# A minibinder against a fungal glutathione S-transferase

Our target is a glutathione S-transferase from the fungal family Cordycipitaceae. The site combines helices and loops, with hydrophobic patches bordered by charged side chains.

Here is the target sequence: MSLIKFYRANYSSAGITDAVLAELEAAAGHPLATRIDVSLRSDTRAASFLAINPNGHVPALVLPSSGEPLWESAAITLHLGEVHGVAAGLYPDTAEERAQAAKWIVWANVNLPMHARTVARVVPGMSKKDKEEEEEEEGVRRVREMDAETARGELGRLLGVLDKGLEGREYLLERGYTLADTHVWAFMAYIKMLGVDIERWGNVKRWMESVGGREQLKGL

And here is our starting binder, 87 residues long: MRRLTFPEQFQIVMEAIEEGKTEDERIEIAKEKAKERGYELTEEEIEFNRQLFKNNADDPAELALVRLMLKVDPGDEMAEDFDFFNY

The structures are computer models, and every binding effect is predicted from them, not measured. Each mutant is made from, and compared with, the best design so far, our working design.

## Around the target's Lys192 and Tyr11

We begin with leucine in place of the binder's Asp59. Due to this substitution, the predicted interaction is severely undermined. The loop aspartate only grazes target Glu209, Gly212 and Gly213, and the mutant cannot be placed reliably, so contacts offer no explanation.

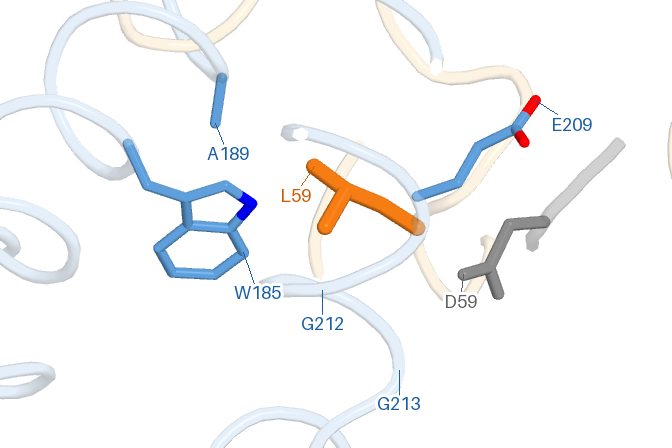
Leucine (orange) in place of Asp59 (gray), laid onto the earlier pose near target Glu209, Gly212 and Gly213 (blue). Throughout, dashed lines are the polar contacts of just the one model drawn; the description keeps to bonds found in a majority of the models.

Next comes glutamate in place of Pro7, in the binder's first helix. According to the structural model, this greatly decreases binding. Proline rests against target Tyr11, where a charge may be unwelcome, though the mutant's pose is too uncertain to tell.

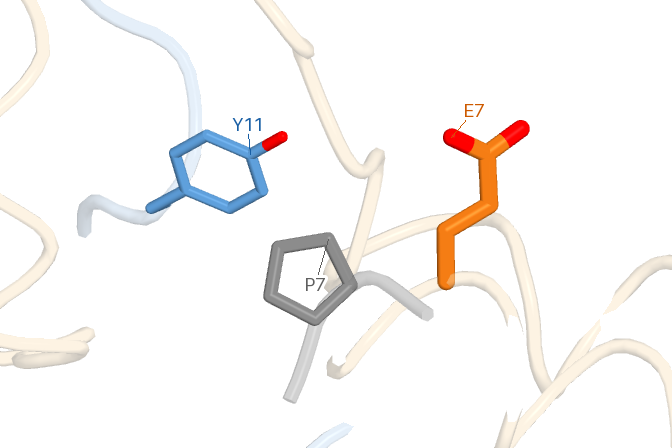
Glutamate in place of Pro7, beside target Tyr11.

Now take phenylalanine in place of Asn56, in the binder's third helix. If this substitution were made, binding would probably be much improved. Asparagine hardly reaches target Lys192, whereas the ring lies against both Lys192 and Met193, plausibly burying their nonpolar surfaces. Binder Asp59 also gains a salt bridge to that lysine. This becomes our working design.

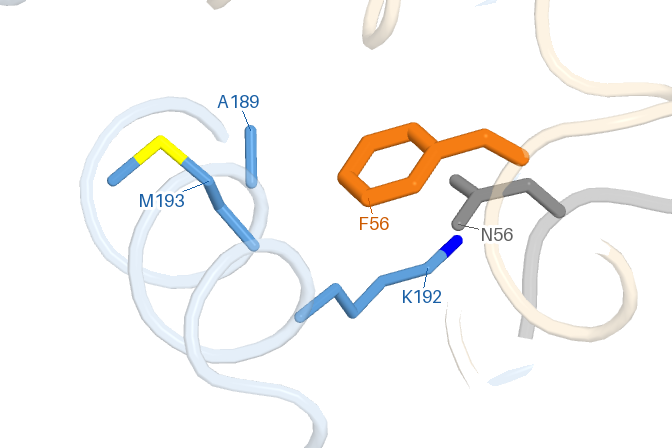
Phenylalanine in place of Asn56, beside target Lys192 and Met193.

We then pair phenylalanine in place of Gln51, in the same helix, with leucine in place of Phe84, in the binder's tail. Compared with the working design, the pair produces looser predicted binding. Position 51 loses its packing against target Gly195 and Asp197, while the leucine preserves backbone hydrogen bonding to target Ser13. Either substitution could be responsible.

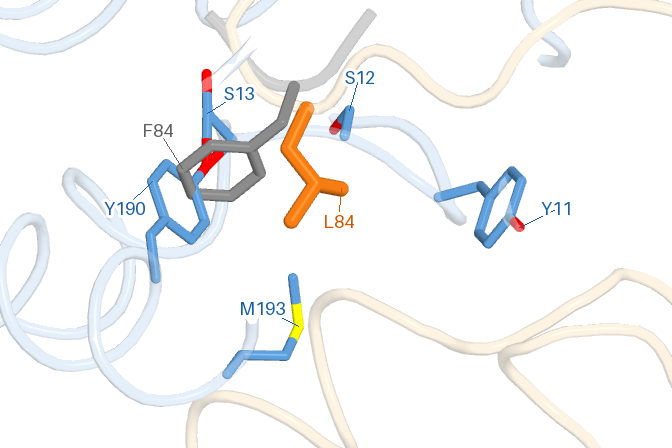
Leucine in place of Phe84, near target Ser12, Ser13 and Tyr190.

The mutant with glycine in place of Val72, in a binder loop, has higher predicted affinity. Valine merely brushes target Asn10, while glycine and nearby binder Leu70 both gain backbone hydrogen bonds to target Tyr11. Glycine's flexibility may let the chain settle there. We carry it forward.

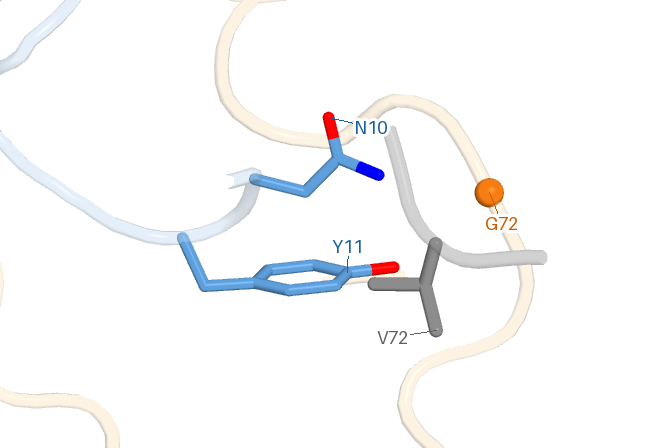
Glycine in place of Val72, beside target Asn10 and Tyr11.

## The binder's helices and tail

Consider arginine in place of Phe56, with valine in place of Leu68 in the fourth helix. Due to these substitutions, the modelled interaction is badly weakened. Arginine still touches target Lys192 and hydrogen-bonds to the backbone of target Ala189, but gives up the Met193 contact, and binder Asp59 loses its salt bridge. Valine keeps target Asp18 and adds Leu220. Losing the ring is the likelier cause, though it is not isolated here.

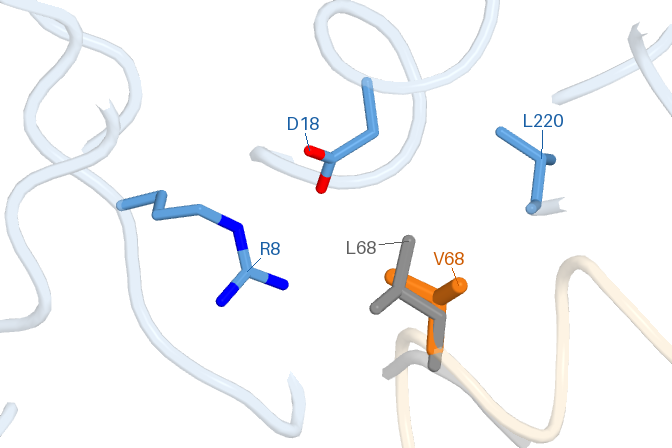
Valine in place of Leu68, near target Asp18 and Leu220.

Also in the fourth helix, we have asparagine in place of Ala61. According to the model, it decreases binding. Alanine nestles among target Trp185, Gly212, Leu217 and Lys218. Asparagine loses the tryptophan and leucine, suggesting a recess suited to something small and nonpolar.

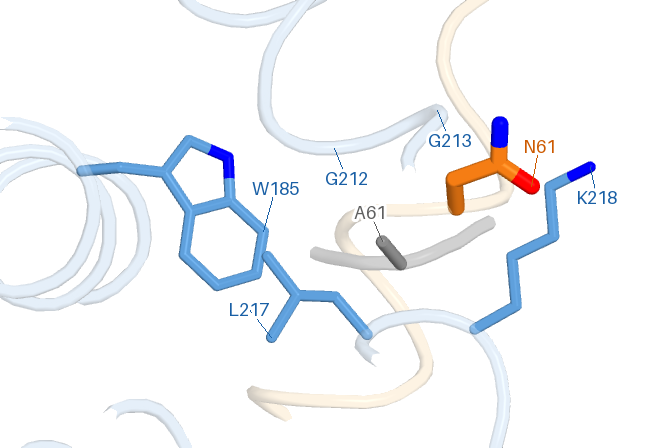
Asparagine in place of Ala61, near target Trp185, Gly212 and Leu217.

What about tyrosine in place of Phe10, in the first helix, with isoleucine in place of Leu70, in the fourth? If both were made, binding would probably be compromised. Tyrosine turns a glancing contact with target Met193 into packing and a hydrogen bond, while position 70 loses its backbone hydrogen bond to target Tyr11. We cannot separate their effects.

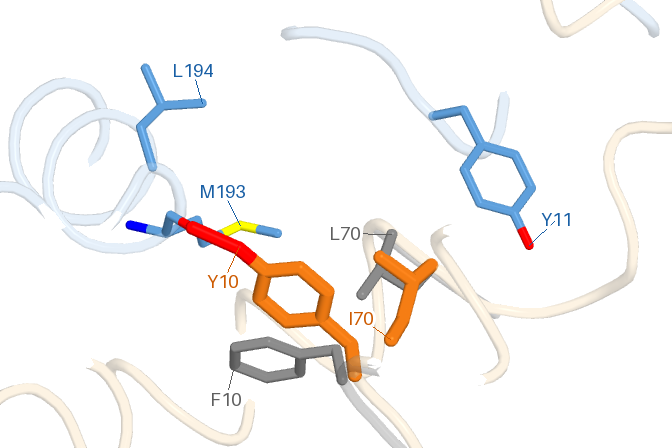
Tyrosine in place of Phe10 and isoleucine in place of Leu70, with target Tyr11 and Met193.

Tryptophan in place of the binder's Phe84 produces about the same predicted binding as the working design. Both rings touch target Tyr11, Ser12 and Met193, and the backbone bond to target Ser13 survives, although contact with target Met126 goes. The larger ring seems tolerated, but we keep phenylalanine.

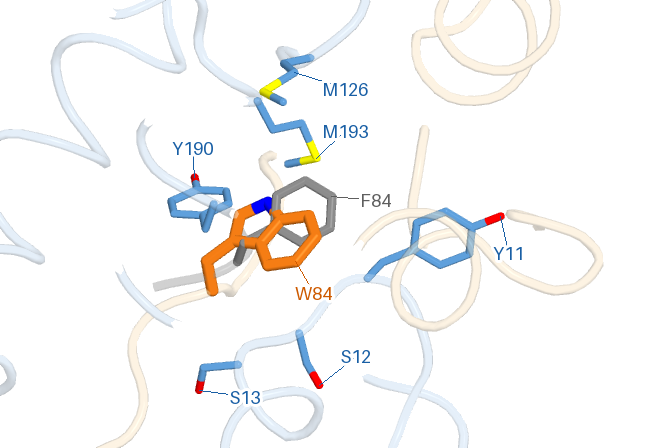
Tryptophan in place of Phe84, near target Tyr11, Ser13 and Met193.

For glutamine in place of the binder's Ala61, predicted affinity is lower. Like asparagine, it loses target Trp185 and Leu217, which supports the idea of a cramped recess. The salt bridge from binder Asp59 also disappears.

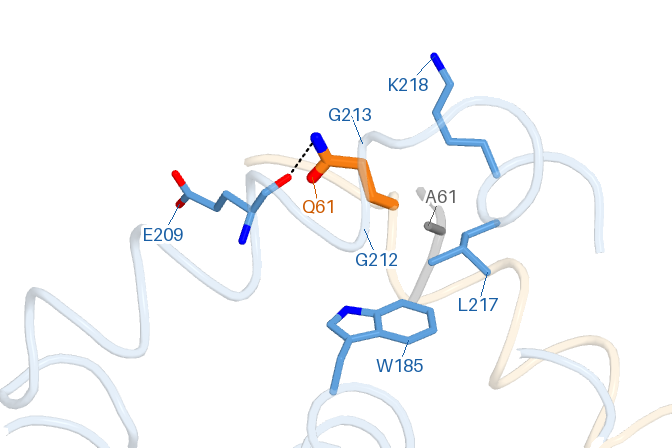
Glutamine in place of Ala61, near target Trp185, Leu217 and Lys218.

Now we combine lysine in place of Leu68 with aspartate in place of Glu80, in the tail. Due to this pair, the computed interaction is undermined. Lysine still touches target Asp18 but brings its positive charge near target Arg8, and the shorter aspartate scarcely reaches target Lys128, which glutamate lies against. Both may contribute.

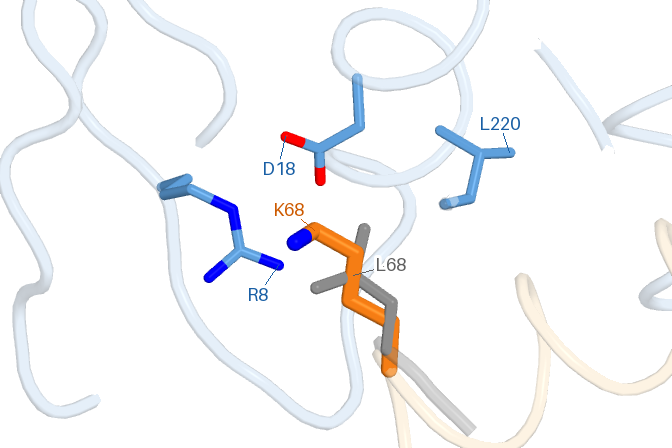
Lysine in place of Leu68, near target Arg8 and Asp18.

## The target's loops and Met193

Next is arginine in place of Gln9, in the binder's first helix, with aspartate in place of Met78, in its tail. According to the model, this increases binding. Arginine lies against target Pro124, which glutamine only skims. Aspartate retains methionine's contact with target Tyr11, hydrogen-bonds to the backbone of target Leu40 and forms a salt bridge with target Arg41. Charge pairing is an attractive explanation, but neither substitution is tested alone. Both join the working design.

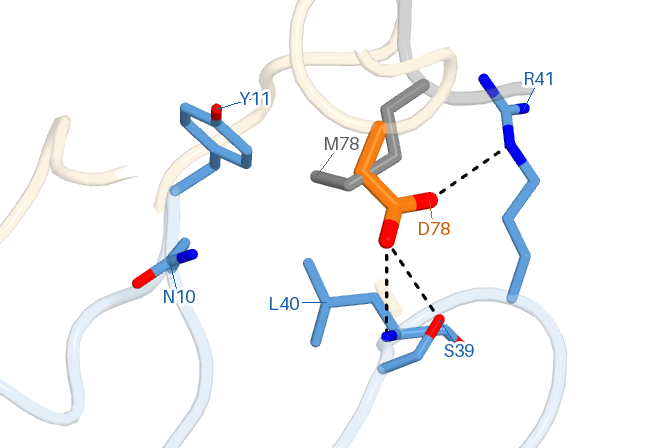
Aspartate in place of Met78, near target Tyr11, Leu40 and Arg41.

If we put leucine in place of the binder's Phe10, binding would probably be little changed. Either side chain rests on target Met193, so an aromatic ring appears unnecessary. Phenylalanine stays.

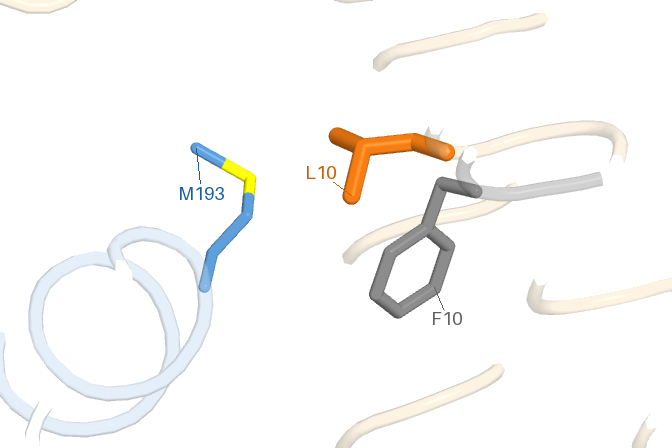
Leucine in place of Phe10, beside target Met193.

Then comes valine in place of Phe10, with tyrosine in place of Asn55, in the binder's third helix. Against the working design, they produce far looser predicted binding. Valine has no lasting contact with the target. Tyrosine finds new packing but sacrifices asparagine's side-chain hydrogen bonds to the backbone of target Lys192 and Val196. Either loss could matter.

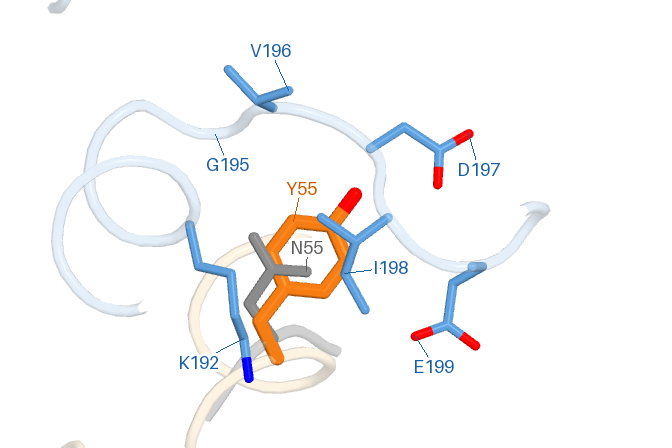
Tyrosine in place of Asn55, near target Lys192, Val196 and Asp197.

The mutant with methionine in place of Glu77, in the binder's tail, has similar predicted affinity. Glutamate is only just within reach of target Arg41. Methionine settles on target Tyr11 as binder Asp78 and Ala79 leave it, perhaps an even trade. We retain glutamate.

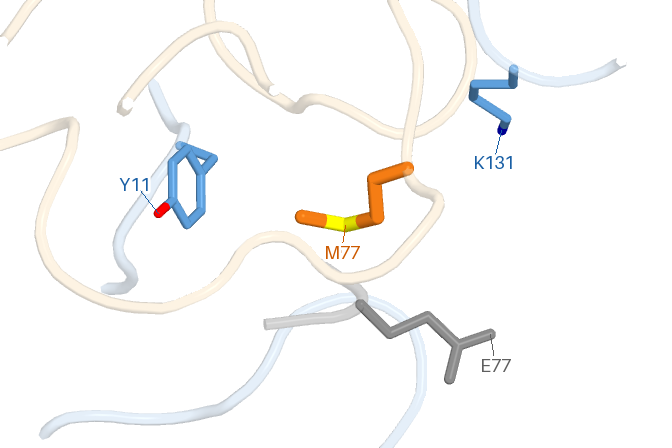
Methionine in place of Glu77, near target Tyr11 and Lys131, with the earlier binder laid onto the new pose.

Just past the binder's fourth helix, we have phenylalanine in place of Lys71. Due to this substitution, the interaction is expected to be greatly weakened. The backbone bond to target Asn10 persists, so local contacts do not explain it. Farther along, binder Asp78 and Ala79 leave target Tyr11 and binder Glu80 loses a salt bridge, but the previous mutant tolerates those same losses.

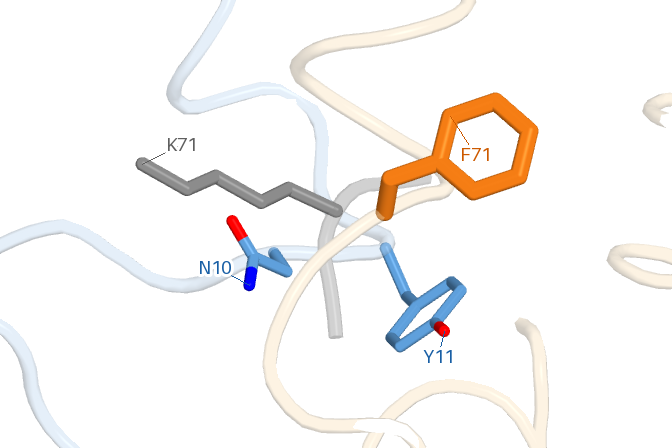
Phenylalanine in place of Lys71, beside target Asn10 and Tyr11.

Now take leucine in place of Ala61, with leucine in place of Tyr87 at the binder's tip. According to the model, binding decreases. Position 61 again loses target Trp185 and Leu217, hinting that size matters even without polarity. However, position 87 also trades target His57 for Arg117, so the cause remains uncertain.

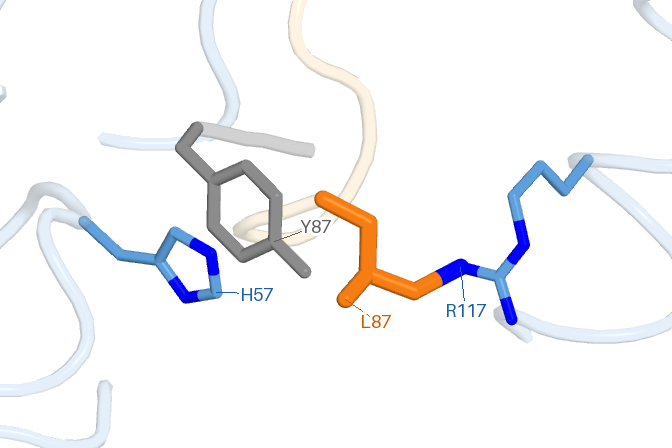
Leucine in place of Tyr87, near target His57 and Arg117, with the earlier binder laid onto the new pose.

## The whole interface

Our best design carries arginine in place of Gln9, phenylalanine in place of Asn56, glycine in place of Val72 and aspartate in place of Met78. Its interface is modelled with confidence, and its predicted binding is far better than the starting binder's.

Here is its sequence: MRRLTFPERFQIVMEAIEEGKTEDERIEIAKEKAKERGYELTEEEIEFNRQLFKNFADDPAELALVRLMLKGDPGDEDAEDFDFFNY

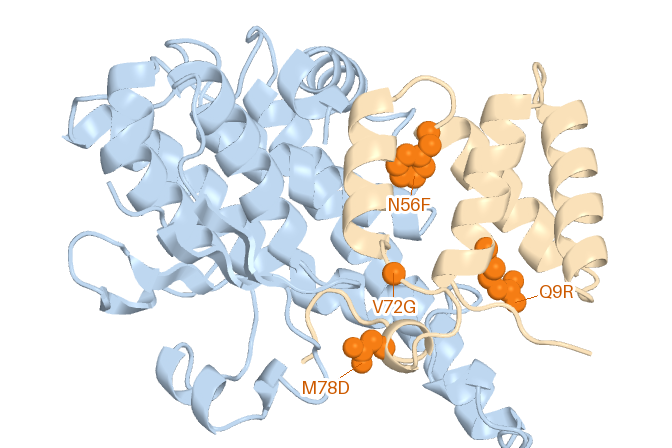
The final complex, with the target pale blue, the binder pale orange and the substituted side chains as orange spheres.

So what does this target want? The predictions favor hydrophobic cover around target Met193, supplied by binder Phe6, Leu52, Phe56 and Val66, with phenylalanine or leucine at position 10. They favor a small alanine at binder position 61 and a flexible glycine at 72. In the tail, either phenylalanine or tryptophan serves at 84.

Less certainly, because the evidence comes from paired substitutions, they favor a binder with a hydrogen-bonding asparagine at 55, arginine at 9 and aspartate at 78, facing target Arg41.

They argue against enlarging the binder's Ala61, putting glutamate at its Pro7, or exchanging its Asp59 or Lys71 for the hydrophobic residues tried, however modest those side chains' contacts may look.